The surface this binder covers on ribonuclease P protein component 4, from Thermoplasmata, spans a lysine-rich helical stretch, hydrophobic side chains on nearby strands and loops, and part of another helix.

The target sequence: MPRKVRRREKALYKAIAKQRISELFELAEREALRDRMDRADRYVEIARKIGMKYRVRIPKKYKLLFCKNCYRFLLPGVNARIRTGRGRLIIYCSRCGSYRRIPLKEKSSATLK

The starting design, a 64-residue minibinder: DDDNELSPKEMTIVLLIIAILALKRRVYRLRKEYPGSGKAQREIATNERIIAILQEMVRRVEAQ

Modelled complex:
Amino acid sequence: MPRKVRRREKALYKAIAKQRISELFELAEREALRDRMDRADRYVEIARKIGMKYRVRIPKKYKLLFCKNCYRFLLPGVNARIRTGRGRLIIYCSRCGSYRRIPLKEKSSATLK
Amino acid sequence: DDDNELSPKEMTIVLLIIAILALKRRVYRLRKEYPGSGKAQREIATNERIIAILQEMVRRVEAQ
Repeated sequence: MPRKVRRREKALYKAIAKQRISELFELAEREALRDRMDRADRYVEIARKIGMKYRVRIPKKYKLLFCKNCYRFLLPGVNARIRTGRGRLIIYCSRCGSYRRIPLKEKSSATLK
Repeated sequence: DDDNELSPKEMTIVLLIIAILALKRRVYRLRKEYPGSGKAQREIATNERIIAILQEMVRRVEAQ
């Protein structure tokens, strides 16, 4: 394949992969809400494999819907507790007992005080 | 790298998604546990309207 054709095809494959990842997270949510957490976990696994295969980042809004330690789907109020404190998002996964603390990004400290 | 921090925009979107999920869970449980209840159906309708508002907020924040 010529270099230019591969670049256009690569961009198309990445766009398709992004759409598939979004669809898989919608499916994961649906199954989790139906108490089929094993199926939700499977959809997360597939979405992660697609992201790795096509070198496509999973959007942050979906990355926070699975545990970074055990990679299982997180449904707040069921198998995860999510709260805020000290300018951080705090995620507890009851499936593996891990905590994740994600700070709010500051704009060069020029914020009002 | 940038997975360890949330911009204010990203934090807003995540908090909206969490709220949407909580409402969707409530709607699912109402449908499952109280099929045919008029009272449950009215609560479902209210929650679905709120979900739609929150989803529009996500879209508007994402477009900024």

Its N-terminal loop and first helix make most of the contact. Structures and effects here are computational: a prediction, not an assay, decides each verdict. Each step modifies the incumbent, the best design so far, and is compared with it.

The first step is I18Y, and the predicted verdict is beneficial. Ile18, in the first helix, rests against target Pro76 and Ile82. Tyrosine keeps both, reaches Leu64, Leu65 and Leu89, and hydrogen bonds to the Leu64 backbone. The ring probably fills this hydrophobic patch better while its hydroxyl finds a partner. Binder Leu15 also gains contact with target Thr84, and binder Arg25 bonds to the target's Leu33 backbone. This becomes the incumbent.

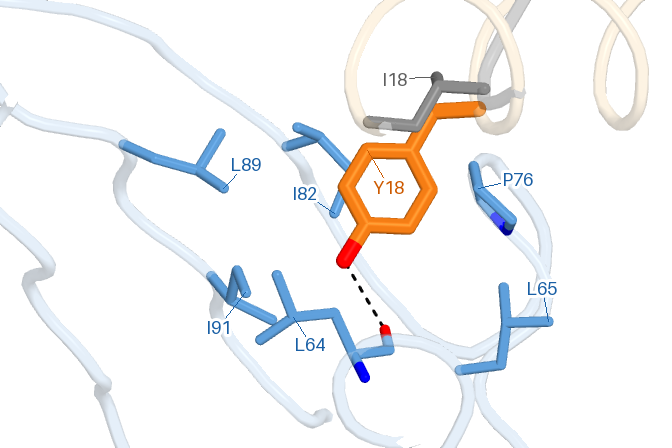
I18Y near target Leu64, Leu65, Pro76, Ile82 and Leu89, with the old side chain gray, the new one orange and target residues blue. In every panel, a dashed line is a polar contact in that particular model; some don't hold up in repeat predictions, and the text doesn't count them.

Next is N4Q+Y28D, and predicted affinity worsens. Loop position 4 only grazes the target either way. Tyr28 lies against target Leu33 and Arg34, whereas the short, charged aspartate just brushes Leu33. Losing the ring is the likelier cause, though it isn't tested alone.

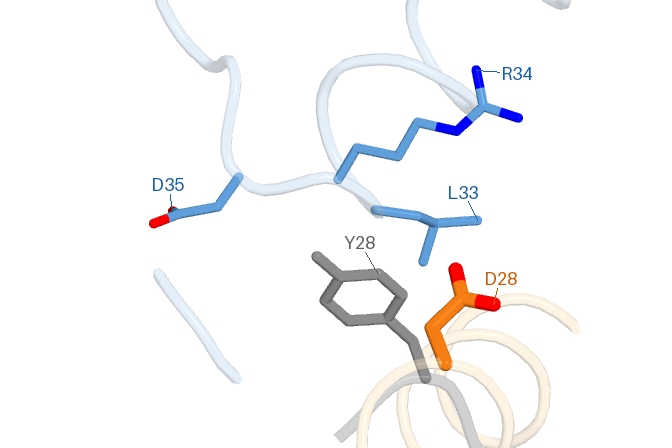
Y28D beside target Leu33, Arg34 and Asp35.

With V14Y+L15Y, modelled binding comes out far weaker. Tyr14 extends valine's contact with target Leu64 to Ile82 and Leu89, but Tyr15 loses target Thr84. Binder Tyr18 also loses its hold on Leu64, hydrogen bond included, so the new ring at 14 may be crowding it.

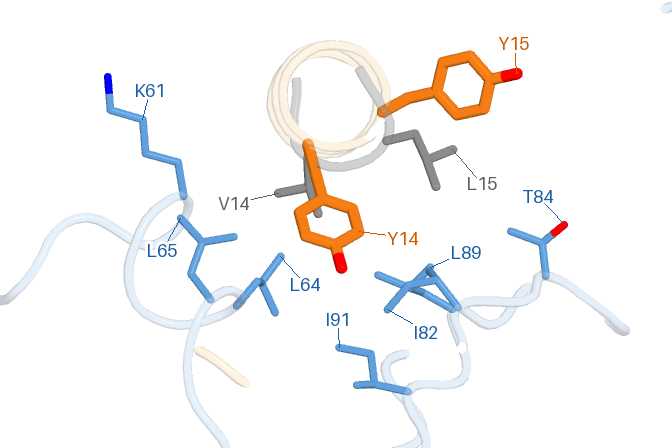
V14Y+L15Y near target Leu64, Ile82, Thr84 and Leu89.

The K24H mutant should, by prediction, bind less avidly than the incumbent. Both side chains touch target Leu33, but only lysine forms a salt bridge with target Glu29. Histidine is shorter and mostly uncharged, which plausibly accounts for the loss.

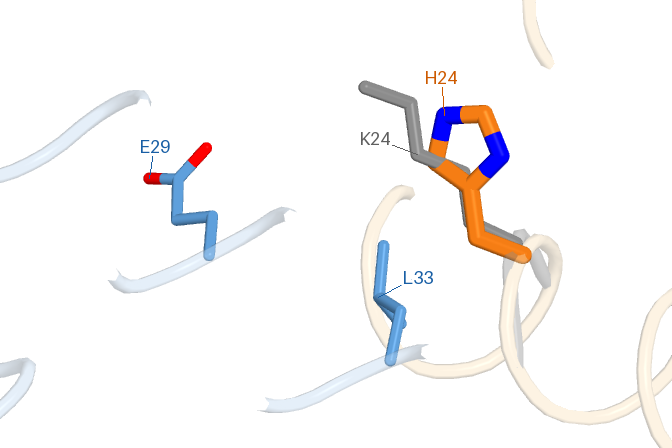
K24H beside target Glu29 and Leu33.

Given E5Y+V14I, the model expects improved binding. Loop residue Tyr5 retains the backbone hydrogen bond to target Lys60 and the contact with Lys105, and adds Pro103. Ile14 keeps target Leu64 and reaches Lys61 with its extra carbon. Either small gain in packing could be responsible, and both substitutions join Tyr18 in the incumbent.

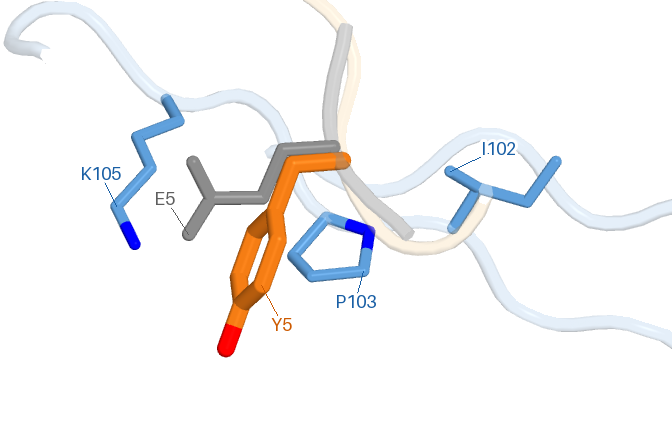
E5Y near target Ile102, Pro103 and Lys105.

Scoring L6F+I17M suggests poorer predicted binding. Leu6 sits against target Lys60, Leu89 and Ile102, and pairs its backbone with Pro103 and Lys105. Phenylalanine trades Leu89 for Leu64 and loses that pairing, perhaps because its bulk displaces the loop. Met17 keeps target Lys61 and adds Tyr62, but its own effect can't be separated out.

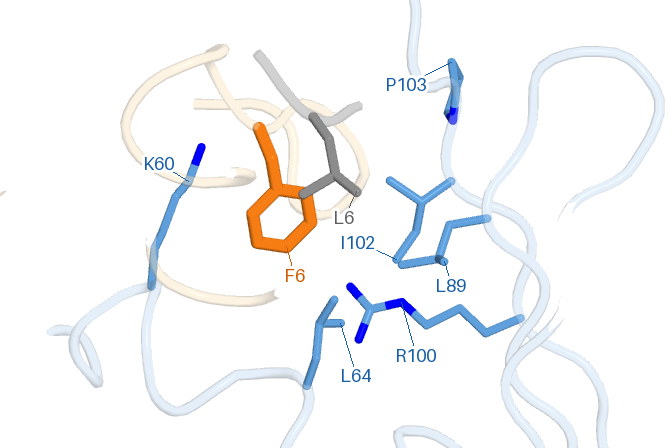
L6F among target Lys60, Leu64, Leu89, Ile102 and Pro103.

For E10Y+E62K, the computed verdict is strongly detrimental. Glu10 in the first helix and Glu62 in the second form salt bridges with target Lys60 and Lys61, respectively. Tyr10 makes no stable contact, and Lys62 puts a positive charge beside Lys61. This basic stretch appears to prefer acidic partners.

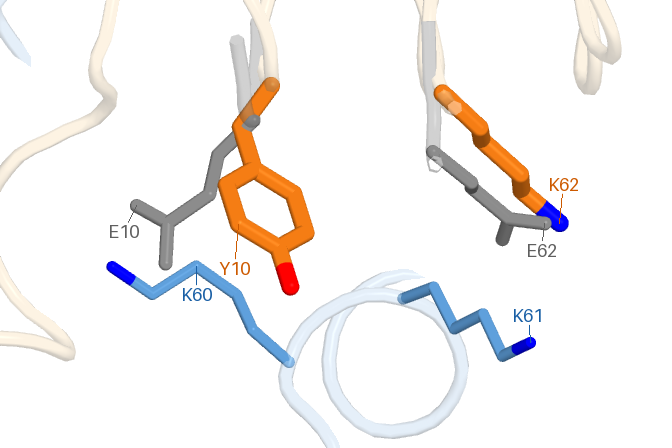
E10Y+E62K beside target Lys60 and Lys61.

On Y5F+L21R, predicted affinity falls sharply. Phe5 reproduces tyrosine's contacts. Arg21 stays against target Glu29, gives up Pro76, and gains Leu65, Phe73 and a hydrogen bond to the Leu74 backbone. Burying a charge among hydrophobic residues may cost more than those contacts repay. Binder residues 3, 6 and 17 also lose packing against the target's lysines.

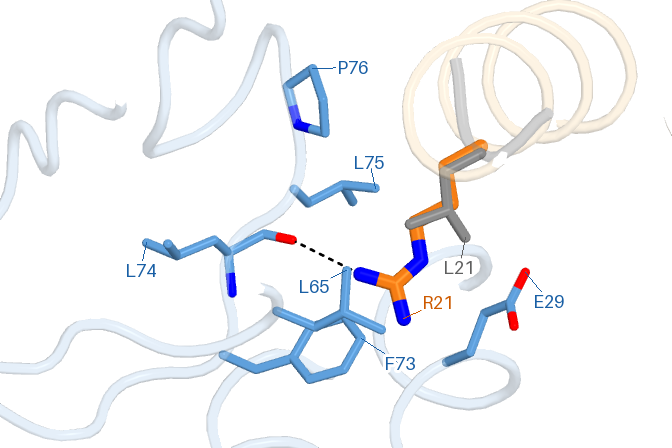
L21R near target Glu29, Leu65, Phe73, Leu74 and Pro76.

With E10F+R25W, binding is predicted to be weaker, and the binder adopts a different pose. Glu10's salt bridge to target Lys60 goes, as do Arg25's salt bridge to target Asp35, hydrogen bond to Leu33 and packing on Val78. Neither aromatic replacement makes a lasting contact. Given the shifted pose, it's hard to blame either one.

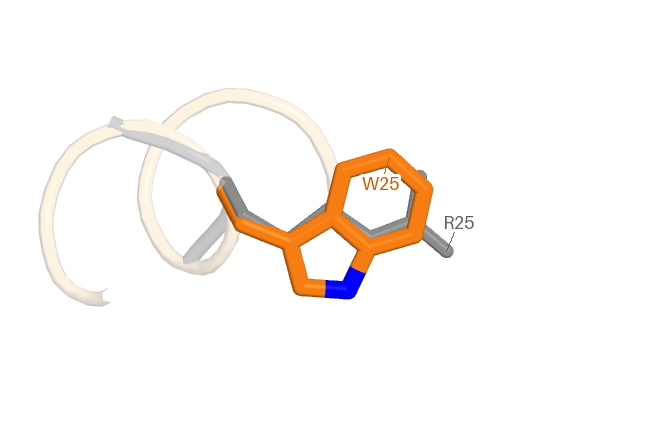
R25W, with the old binder laid onto the new pose and no target residue close enough to draw.

The L15A mutant is expected to bind less avidly. Alanine no longer reaches target Thr84, while binder Pro8 and Tyr18 lose target Leu104 and Leu89, respectively. Since tyrosine also fails to hold Thr84, leucine's particular fit may help seat the helix.

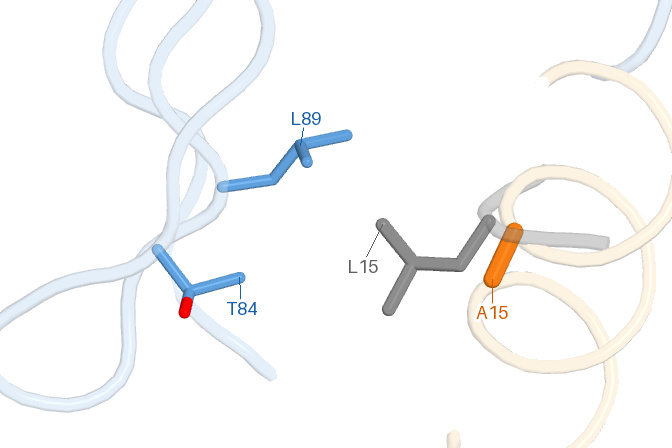
L15A near target Thr84 and Leu89.

Given L6A+Y18F, the model expects diminished binding. Ala6 preserves the backbone pairing but loses leucine's side-chain packing. Phe18 still occupies the hydrophobic patch, yet has no hydroxyl to bond with the target's Leu64 backbone. Either loss could explain the drop.

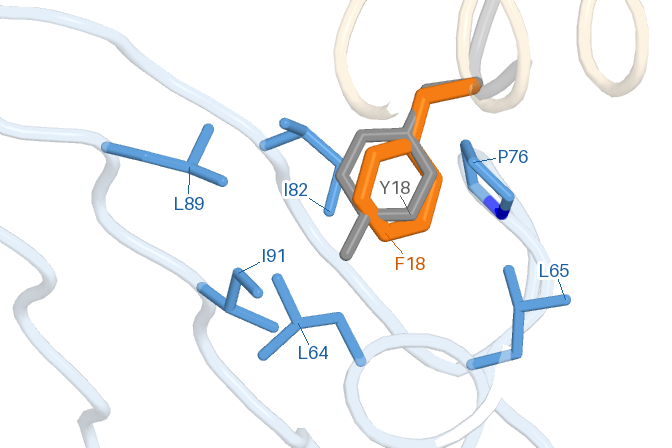
Y18F among target Leu64, Leu65, Pro76, Ile82, Leu89 and Ile91.

Scoring Y5F alone suggests essentially unchanged predicted binding, so the incumbent stays. Phenylalanine keeps the packing on target Pro103 and Lys105 and the backbone bond to Lys60. The hydroxyl looks dispensable, which points to L21R as the problem in the earlier pair.

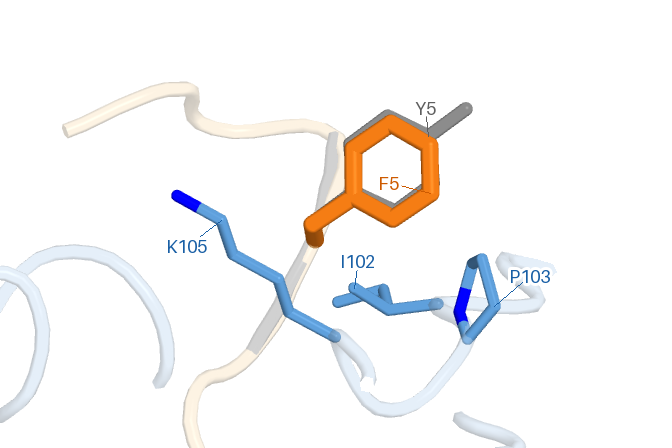
Y5F near target Ile102, Pro103 and Lys105.

For Y28F, the computed verdict is inconsequential, and Tyr28 is retained. Both rings lie against target Leu33 and Arg34. Together with the aspartate result, this suggests the site values the ring rather than the hydroxyl.

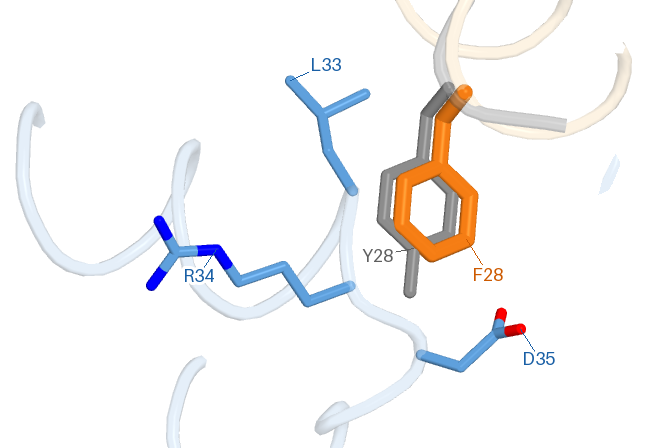
Y28F beside target Leu33, Arg34 and Asp35.

On E10K, predicted affinity worsens greatly. Lysine still touches target Lys60, but like charges now meet where the salt bridge was. Binder Asp2 and Tyr5 also lose their backbone bonds to Lys60. All three replacements at position 10 remove the acid and appear in poorer designs, and this one isolates the position.

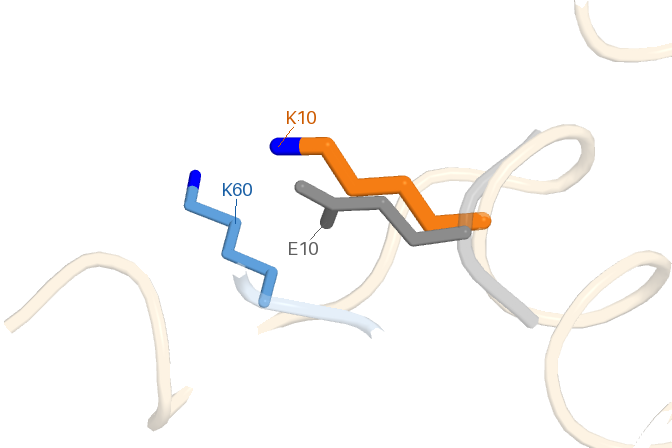
E10K beside target Lys60.

With L6M+R25Q, modelled binding comes out weaker. Met6 keeps the backbone pairing but swaps target Leu89 for Leu64. Gln25 touches target Leu33 and Val78 without arginine's hydrogen bond or salt bridge. Those lost polar links may matter, though methionine could share the blame.

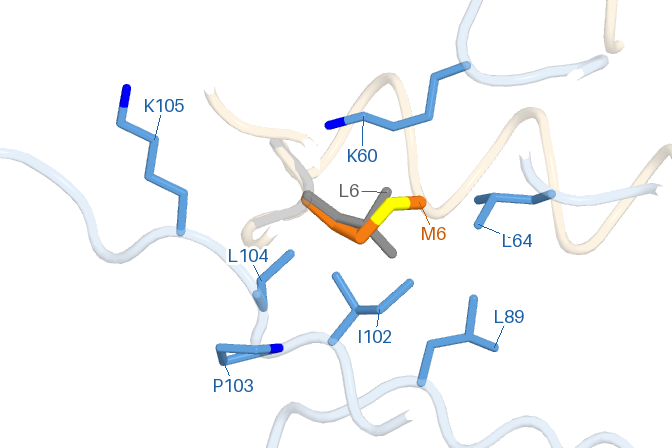
L6M near target Lys60, Leu64, Leu89 and Ile102.

The L6I mutant is predicted to bind about as well as the incumbent, which stays. Isoleucine gives up target Lys60 and Leu89, gains Leu104, and keeps Ile102 and the backbone pairing. A branched aliphatic of leucine's size seems sufficient, even with different neighbors.

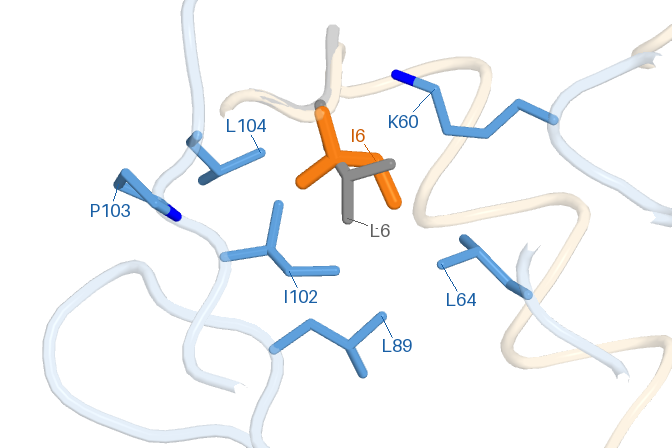
L6I near target Lys60, Leu89, Ile102 and Leu104.

Given Y5E+R25Y, the model expects roughly unaltered binding, and neither is carried forward. Restoring Glu5 loses target Pro103. Tyr25 replaces arginine's salt bridge with a hydrogen bond to target Asp35 and lies against Leu33, Leu75 and Val78, while binder Tyr28 also bonds to Asp35. Both substitutions may be neutral, or they may offset each other.

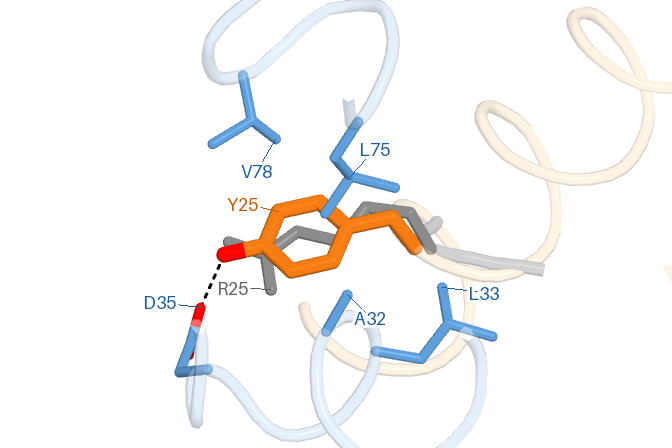
R25Y among target Leu33, Asp35, Leu75 and Val78.

The best design overall is E5Y+V14I+I18Y. It has a confidently modelled interface and is predicted to bind far better than the start.

Its sequence: DDDNYLSPKEMTIILLIYAILALKRRVYRLRKEYPGSGKAQREIATNERIIAILQEMVRRVEAQ

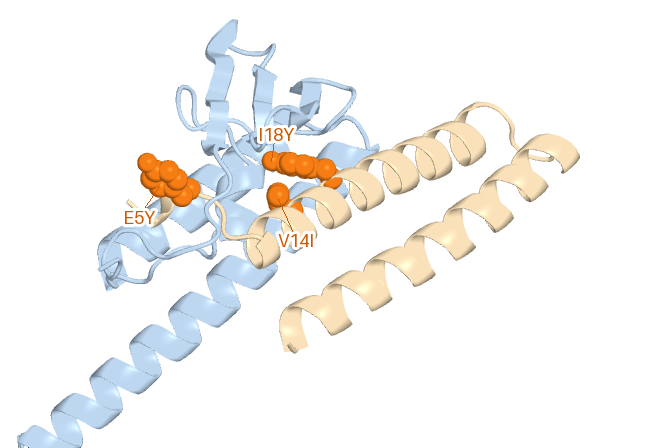
The final complex, with the target pale blue, the binder pale orange and side chains that differ from the start as orange spheres.

For this target, the predictions favor a hydrophobic center flanked by matched charges. The clearest gain is tyrosine at binder position 18, filling the target's Leu65, Pro76, Ile82 and Leu89 patch and bonding to the Leu64 backbone. Around it, they favor leucine at 15 and 21 and a modest aliphatic such as isoleucine at 14. In the loop, leucine or isoleucine suits position 6, with its backbone paired to target Pro103 and Lys105. Either tyrosine or phenylalanine serves at 5 and 28, although the benefit of a ring at 5 is unproven.

Among the polar contacts, they favor glutamate at 10 for target Lys60, probably glutamate at 62 for Lys61, and lysine at 24 for Glu29. Position 25 seems to need a side chain that engages target Asp35, as arginine and tyrosine do. The things to avoid are positive charge facing the target's lysines, arginine at 21, trimming Leu15 and, on the evidence of paired substitutions, large rings at 6, 14 and 15 or aspartate at 28.